Interviewer: A tyrosine sits on a loop at one end of our site on the target, an archaeal ACT domain-containing protein. We begin with a 71-residue minibinder.

Target sequence: MNITGATYEVIAEYPYIEHYLSKRLVNYRALAREIRPGVATKIGREVNIQSIVTALRRLSYDKDSRKEPVDDILSKSEISLRYDLALITVELTRYIHGKILELHRNTGDEGYLLLQGLESLTIVVKDSHLSFLEKLFKDSILKKIENLAGVVVKSPEDIADTPGVITRLTSLLSAENINIVEMMSSYSETFLLVEEGDALACIEAIRREMKRARGIK

Starting binder: DSSLMFEFIEAPEKNMFMTVGRVFDEKEGKYKFLLSVYYYNPDNNEILKIEKYEFDKYKDVKAKIKEVLSQ

The predicted pose of the binder on its target:
């Protein structure tokens, strides 16, 4: 085993260090001093600090361009915008499922998204359906938020089979300080509900990441 | 234990509709599919019966839907 391979194996024992290396937020000489005993043990001889620094610098470049399964999914994904959305949260009552049937009949397949929690139902609709929902759920309404946009990432495969898609998307938005009002994922689509004023920044962040993924070999 | 309902199937000739959603199973640490089958009174849309089925794979949900519709 060479010094580079041993360095990679020791770094793998530090779960957060690879992230900081990819962002170049690490003092390489300090880290090399910390891991040198482990590297020397794996090689069976003494190693100098500079050789470990060189390996860490190389790992930093390699991590930045390394292709992951999530990158493959994102490279094949499409992004779209749904505007003029509102969110209503309602109490779960014994009548809720009959009201879901009425909702479907009035809005069709294109008109709403449903997220059922333990004690409530969250409904995302076009603003044009809001008055109908208010009449349908009247006294059961717990929360209402208007002026929302939905950023939809559609993937060619069941995203449940590729860990990290949702984590990658939420991390991108967190890095841009974009508040996610609600997030929903079907088997092939991820819906990111944001304030209307954040929609373009959200799309741009995700498109930039999709372009990065498409450029990885 | 929240779930997204992403598919709705209506069979009005059977006074029935179905929903498909994703649920997280904490005991197994993974997402599953939930098929809910609703039978309703067509005069007032009151729900008379609910049957629930859980599956690991989407293809098994589609197979169950076909089975239910053929009854």

How do they meet?

Designer: That tyrosine is target Y187. The binder's first strand pairs with the target strand carrying L114 and Q116, and its sheet lies against the target helix bearing H97, L101, H104 and R105. All structures and binding effects here are computed and would need testing in the laboratory.

Interviewer: The first variant changes the binder's F to R at position 17 and F to M at position 33. These sheet residues rest on target L101 and Y187, respectively. What is your verdict?

Designer: Unfavourable; predicted binding goes down, and no reliable pose emerges. A charge probably suits the leucine poorly, though losing the ring beside Y187 could also matter.

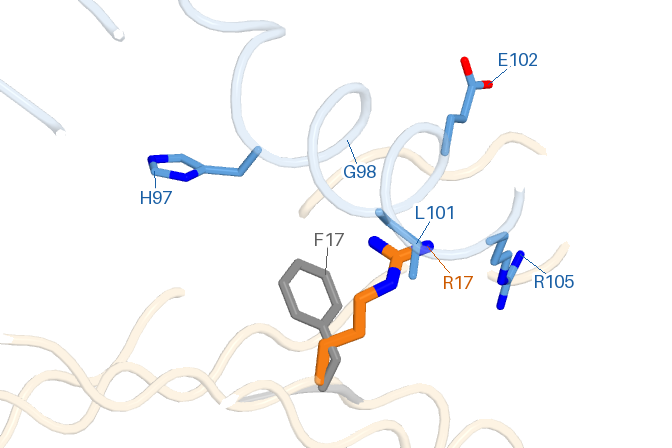
F to R at position 17, overlaid on the earlier pose near target L101 and R105, with the old side chain gray, the new one orange and target residues blue. Dashes in these pictures mark polar contacts in a single prediction; the text goes by what most predictions agree on, which may be fewer bonds.

Interviewer: Next come L to I at position 4, F to L at position 8 and F to L at position 17. L4 touches target M184, S185 and S186, F8 touches L101 and H104, and F17 touches L101. Enhancing or reducing?

Designer: Expected to reduce affinity. The placement becomes uncertain. All three stay hydrophobic, so shape may be the problem.

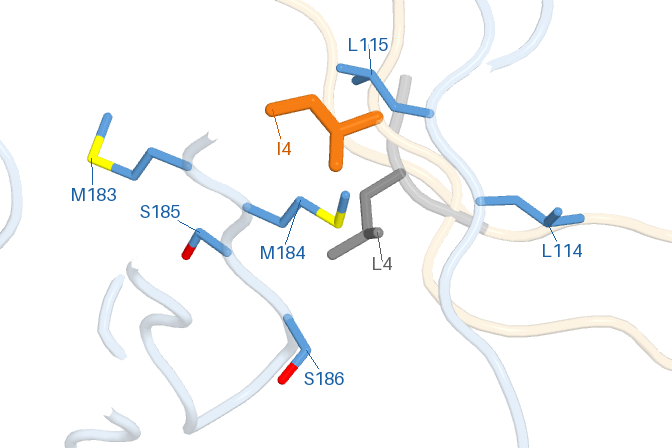
L to I at position 4, near target M184, S185 and S186.

Interviewer: Take E to Y at position 10, Y to T at position 38 and N to A at position 45. E10 forms a salt bridge with target R105, Y38 packs against and hydrogen-bonds to H97, and loop residue N45 touches L101. Is strength sacrificed?

Designer: Yes, predicted strength drops, with no dependable pose. Tyrosine cannot replace the charge pairing, and threonine may be too short to cover H97.

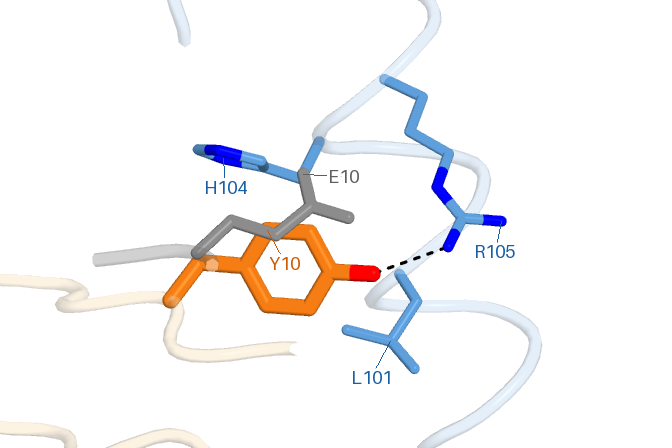
E to Y at position 10, near target L101, H104 and R105.

Interviewer: Consider F to M at position 6, which lies against target S186 and Y187, with F to Y at position 17, over L101. Does this match, exceed or fall short of the starting design?

Designer: It falls short in the prediction, and its position is unresolved. Methionine lacks a flat face for Y187, while the new hydroxyl may be awkward to bury.

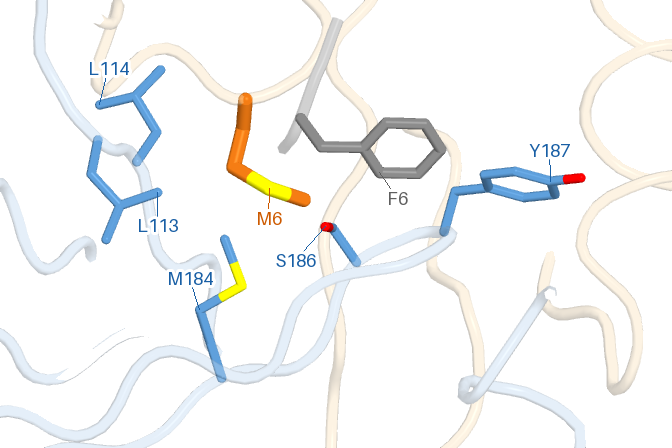
F to M at position 6, near target S186 and Y187.

Interviewer: How do you judge E to R at position 10, the partner of target R105, with Y to L at position 38, the partner of H97?

Designer: Unfavourably; modelled binding declines and no clear complex forms. Arginine facing arginine plausibly repels, and the ring against H97 is gone too.

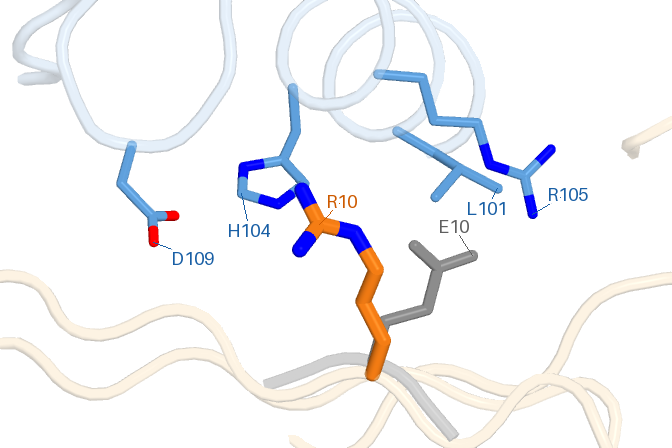
E to R at position 10, overlaid on the earlier pose near target H104 and R105.

Interviewer: Now S to V at position 3, L to F at position 4 and F to L at position 8. S3 bonds backbone to backbone with target Q116, L4 covers M184 through S186, and F8 meets L101 and H104. Which way does affinity move?

Designer: It is expected to rise, making this the best design so far. V3 keeps the backbone bond, F4 also reaches target L113 and L114, and L8 keeps only H104. Binder E10 gains packing against L101 and H104, and R22 bonds to the S186 backbone, while N45 leaves L101 and I47 leaves G98. The larger ring may fill its hydrophobic patch better, and valine favors strands, but neither is isolated.

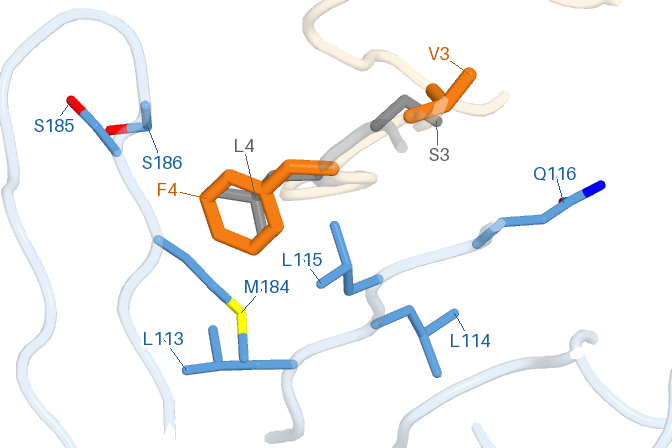
L to F at position 4 and S to V at position 3, near target L113, L114, Q116 and M184.

Interviewer: Building on that, we have F to H at position 4 and F to M at position 6. F4 spans target L113, L114 and M184 through S186, and F6 meets S186 and Y187. Does this cost strength?

Designer: Yes, a great deal by prediction, and the pose is no longer trustworthy. Histidine is probably too polar for that patch, and the ring at 6 is missing again.

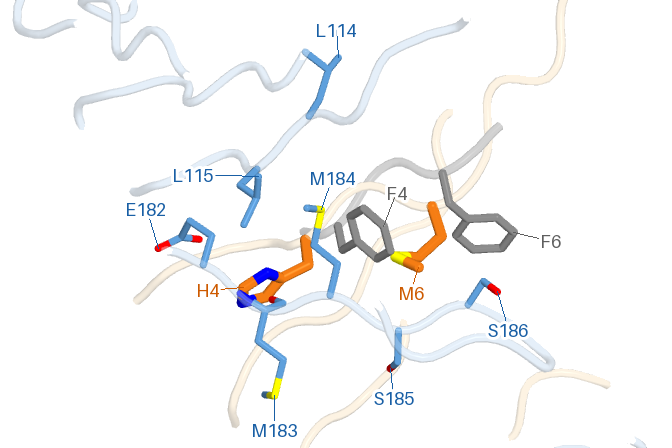
F to H at position 4 and F to M at position 6, near target L114, M184 and S186.

Interviewer: What about V to T at position 3, paired with target Q116, and R to D at position 22, which touches S186 and bonds to its backbone? How does it compare with the best design so far?

Designer: It falls far short in the model, with no settled placement. Aspartate is short, cannot donate that hydrogen bond, and may be repelled by target D158, which R22 pairs with in the starting design.

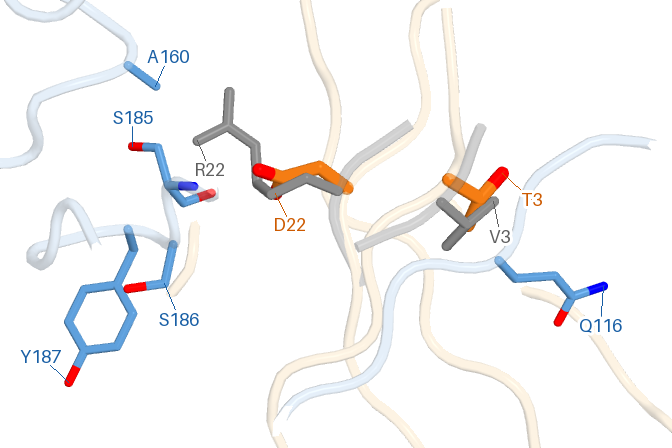
R to D at position 22 and V to T at position 3, overlaid on the earlier pose near target Q116 and S186.

Interviewer: Try M to F at position 5, L to F at position 8 and V to I at position 68. M5 bonds to the target L114 backbone and touches L114 and Q116, L8 touches H104, and helix residue V68 has no stable contact. Your verdict?

Designer: Neutral; predicted binding is about flat, so we keep none of them. F5 makes the same contacts, F8 regains L101, and I68 stays clear of the target. Binder R22 picks up S185 and N45 returns to L101, while E10 loses H104. Positions 5 and 8 seem to accept different hydrophobic shapes.

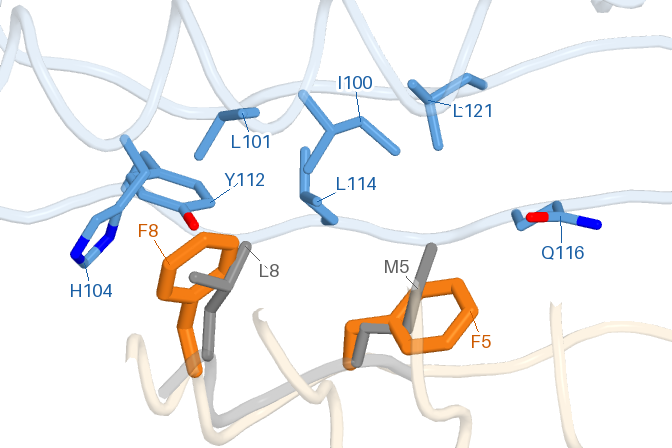
M to F at position 5 and L to F at position 8, near target L101, H104, L114 and Q116.

Interviewer: Then S to T at position 2, F to Y at position 4 and E to R at position 10. S2 grazes target L115 through G117, F4 sits in its patch by M184, and E10 pairs with R105. Is affinity enhanced or reduced?

Designer: Expected to be sharply reduced, without a credible pose. A buried hydroxyl at 4 or like charges at 10 could each explain it.

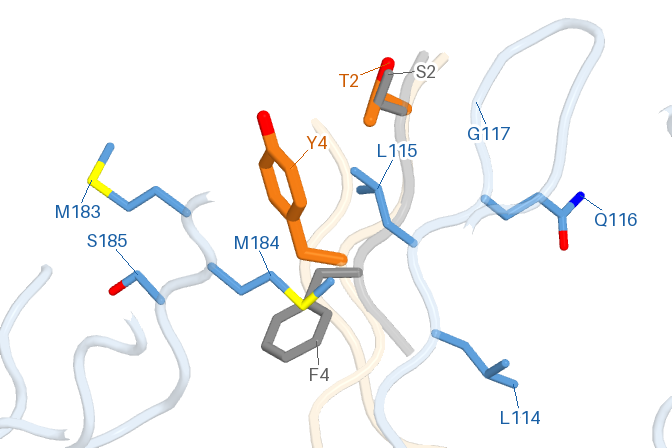
F to Y at position 4 and S to T at position 2, near target L115, Q116 and M184.

Interviewer: Suppose we make F to N at position 4, against target L113, L114 and M184, and F to N at position 17, against L101. Is any strength given up?

Designer: Yes, the computed loss is large, and the binder cannot be placed reliably. Small polar amides probably leave both hydrophobic surfaces poorly covered.

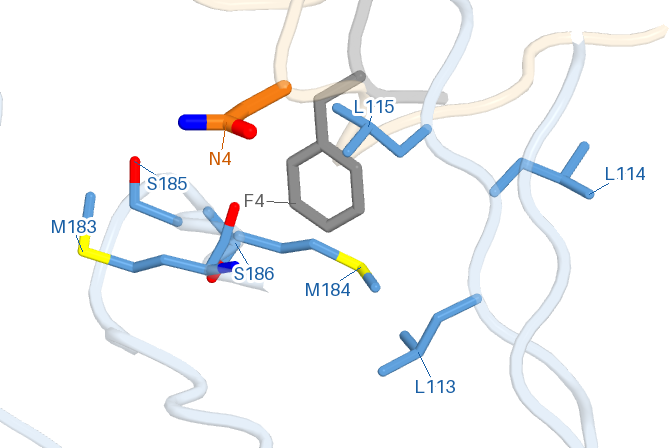
F to N at position 4, near target L113, L114 and M184.

Interviewer: Here are S to N at position 2, which only brushes target L115 through G117, and M to I at position 5, which contacts L114 and Q116. Does the variant retain, exceed or fall short of the best design so far?

Designer: It exceeds it in the prediction, and both mutations carry forward. N2 settles against L115. I5 keeps the backbone bond and packing with L114 but lets go of Q116. Branched isoleucine may steady the paired strand, although N2 could equally be responsible.

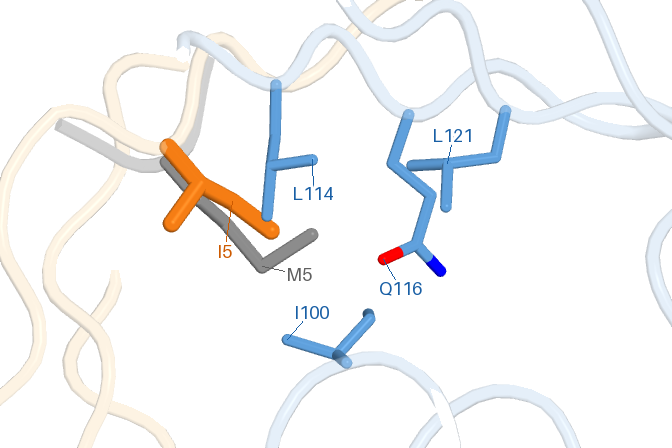
M to I at position 5, near target I100, L114 and Q116.

Interviewer: What do you make of Y to F at position 38, which packs and hydrogen-bonds with target H97, plus E to K at position 54, a strand residue without lasting target contact?

Designer: Neutral; modelled binding hardly moves, and neither is kept. F38 still lies against H97, K54 makes no steady contact, and F4 gains target F191. The hydrogen bond to H97 appears dispensable.

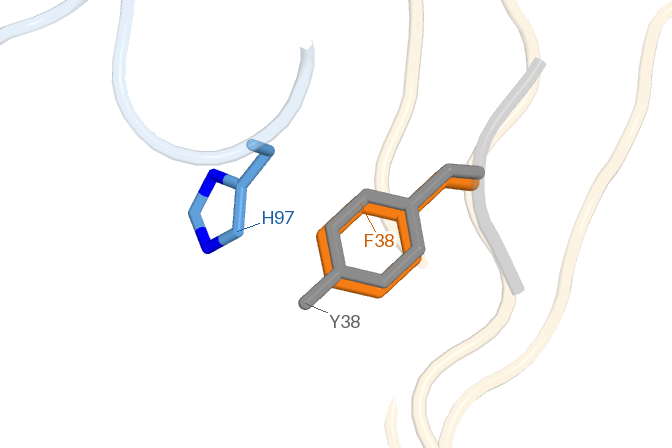
Y to F at position 38, beside target H97.

Interviewer: Now F to L at position 6, against target S186 and Y187, and L to S at position 8, against H104. Does affinity go up or down?

Designer: It is expected to go down steeply. L6 keeps S186 but loses Y187. S8 still touches H104 and hydrogen-bonds to it and to target Y112. Binder F17 adds I100 and H104, and N45 adds L101, while N2 loses L115. The new polar bonds probably cannot repay the lost hydrophobic packing.

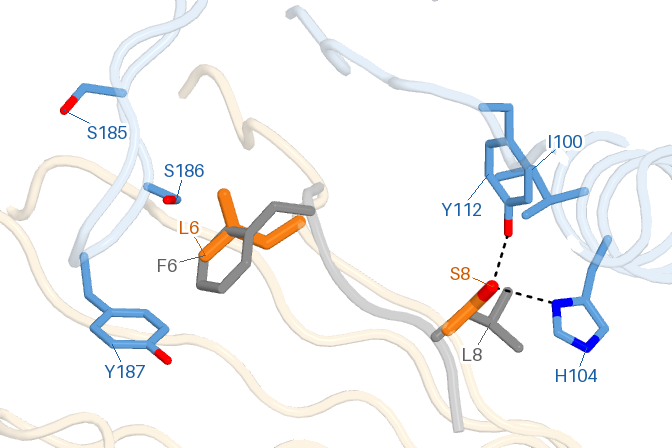
L to S at position 8 and F to L at position 6, near target H104, Y112, S186 and Y187.

Interviewer: Take V to I at position 3, I to F at position 5 and Y to E at position 40. V3 and I5 pair with target Q116 and L114, while Y40 covers L101 and hydrogen-bonds to R105. Is strength sacrificed?

Designer: Yes, heavily in the prediction, with no convincing pose. Phenylalanine at 5 is tolerated in an earlier variant, so I suspect position 40, where glutamate might attract R105 but would cover L101 poorly.

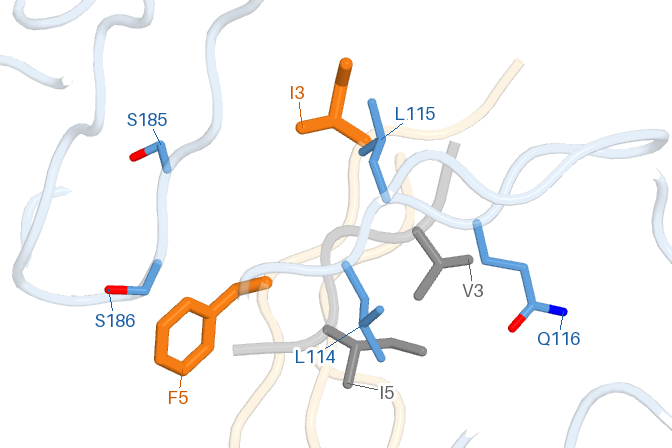
I to F at position 5 and V to I at position 3, overlaid on the earlier pose near target L114 and Q116.

Interviewer: Next are F to H at position 4, E to P at position 10 and Y to W at position 58. F4 touches target L113 and M184 through S186, E10 pairs with R105, and helix residue Y58 leans on Y187. Where does this stand against the best design so far?

Designer: Far below it in computed binding, and the arrangement is uncertain. Proline removes the salt bridge and may distort the strand, while histidine again adds polarity at 4. Tryptophan's effect cannot be separated out.

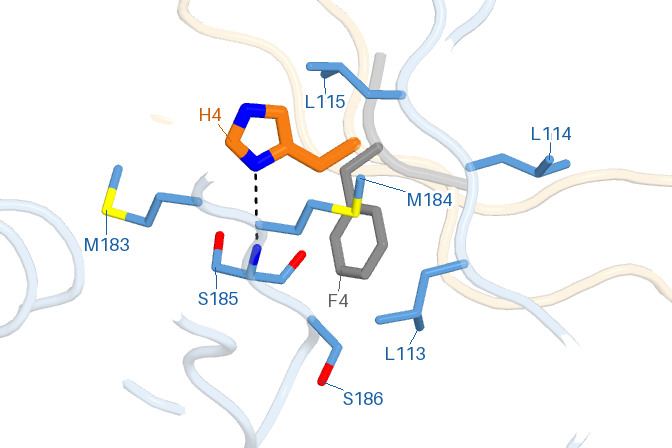
F to H at position 4, near target L113, M184 and S186.

Interviewer: What is the verdict on E to R at position 10 and K to R at position 57? E10 forms its salt bridge with target R105, and loop residue K57 forms one with D161.

Designer: Very unfavourable; predicted binding plunges and no firm pose remains. Position 57 keeps its charge, so the reversal beside R105 is the likelier cause.

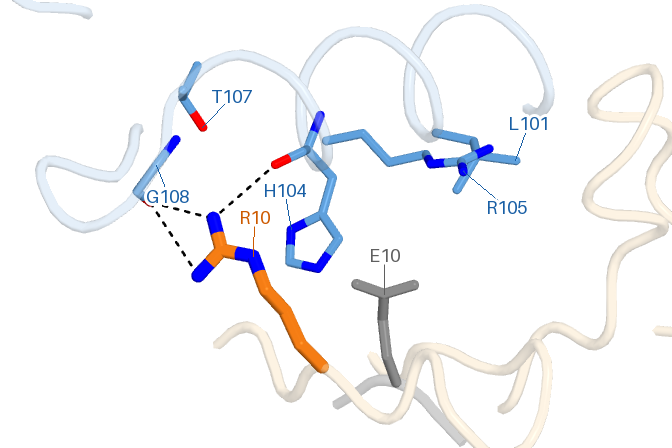
E to R at position 10, near target L101, H104 and R105.

Interviewer: Consider V to F at position 23, a strand residue with no steady target contact, and Y to F at position 38, which packs and hydrogen-bonds with target H97. Enhancing or reducing?

Designer: Expected to enhance affinity, so both are kept. F38 stays against H97, and F23 makes no steady contact itself. Binder R22 now touches and hydrogen-bonds to target T162, which binder Y31 also reaches. Since F38 appears in a neutral variant earlier, F23 may be repositioning its neighbours, though the contacts do not show how.

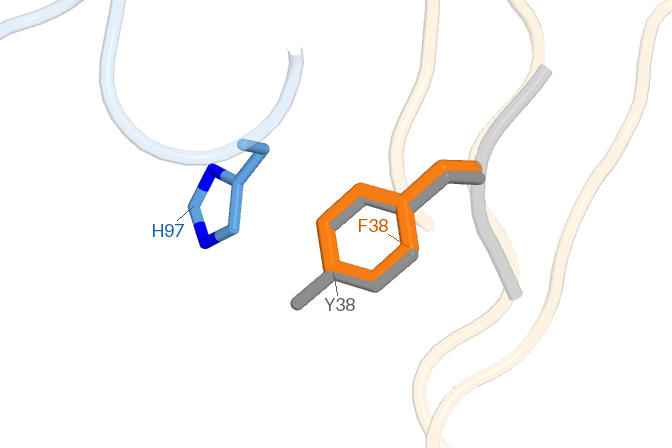
Y to F at position 38, next to target H97.

Interviewer: Which design is best overall?

Designer: That one, with a confidently modelled interface and far better predicted binding than the start. It carries N2, V3, F4, I5, L8, F23 and F38.

Final binder: DNVFIFELIEAPEKNMFMTVGRFFDEKEGKYKFLLSVFYYNPDNNEILKIEKYEFDKYKDVKAKIKEVLSQ

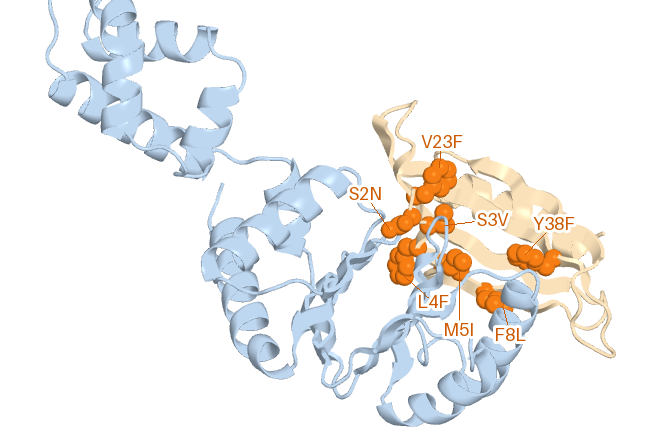
The whole final complex, with the target pale blue, the binder pale orange and side chains that differ from the start as orange spheres.

Interviewer: So what does this target want from a binder?

Designer: The predictions favor a strand that pairs with target L114 and Q116 through binder positions 5 and 3, best with isoleucine and valine there. Position 4 suits phenylalanine, against target L113 and M184, and position 8 a hydrophobic side chain by H104. Aromatic binder residues F6, F33 and Y58 surround target Y187, F17 and Y40 cover L101, and position 38 presents a ring to H97 without needing a hydroxyl. Binder E10 supplies a negative charge for target R105, and R22 offers hydrogen bonds to T162, S185 and S186.

They argue against polar groups at 4 or 17, losing the rings at 6, 38 or 40, and reversing the charge at 10 or 22. Because every variant combines mutations, these preferences are inferences, firmest at positions 4, 6, 10 and 17, where the pattern repeats.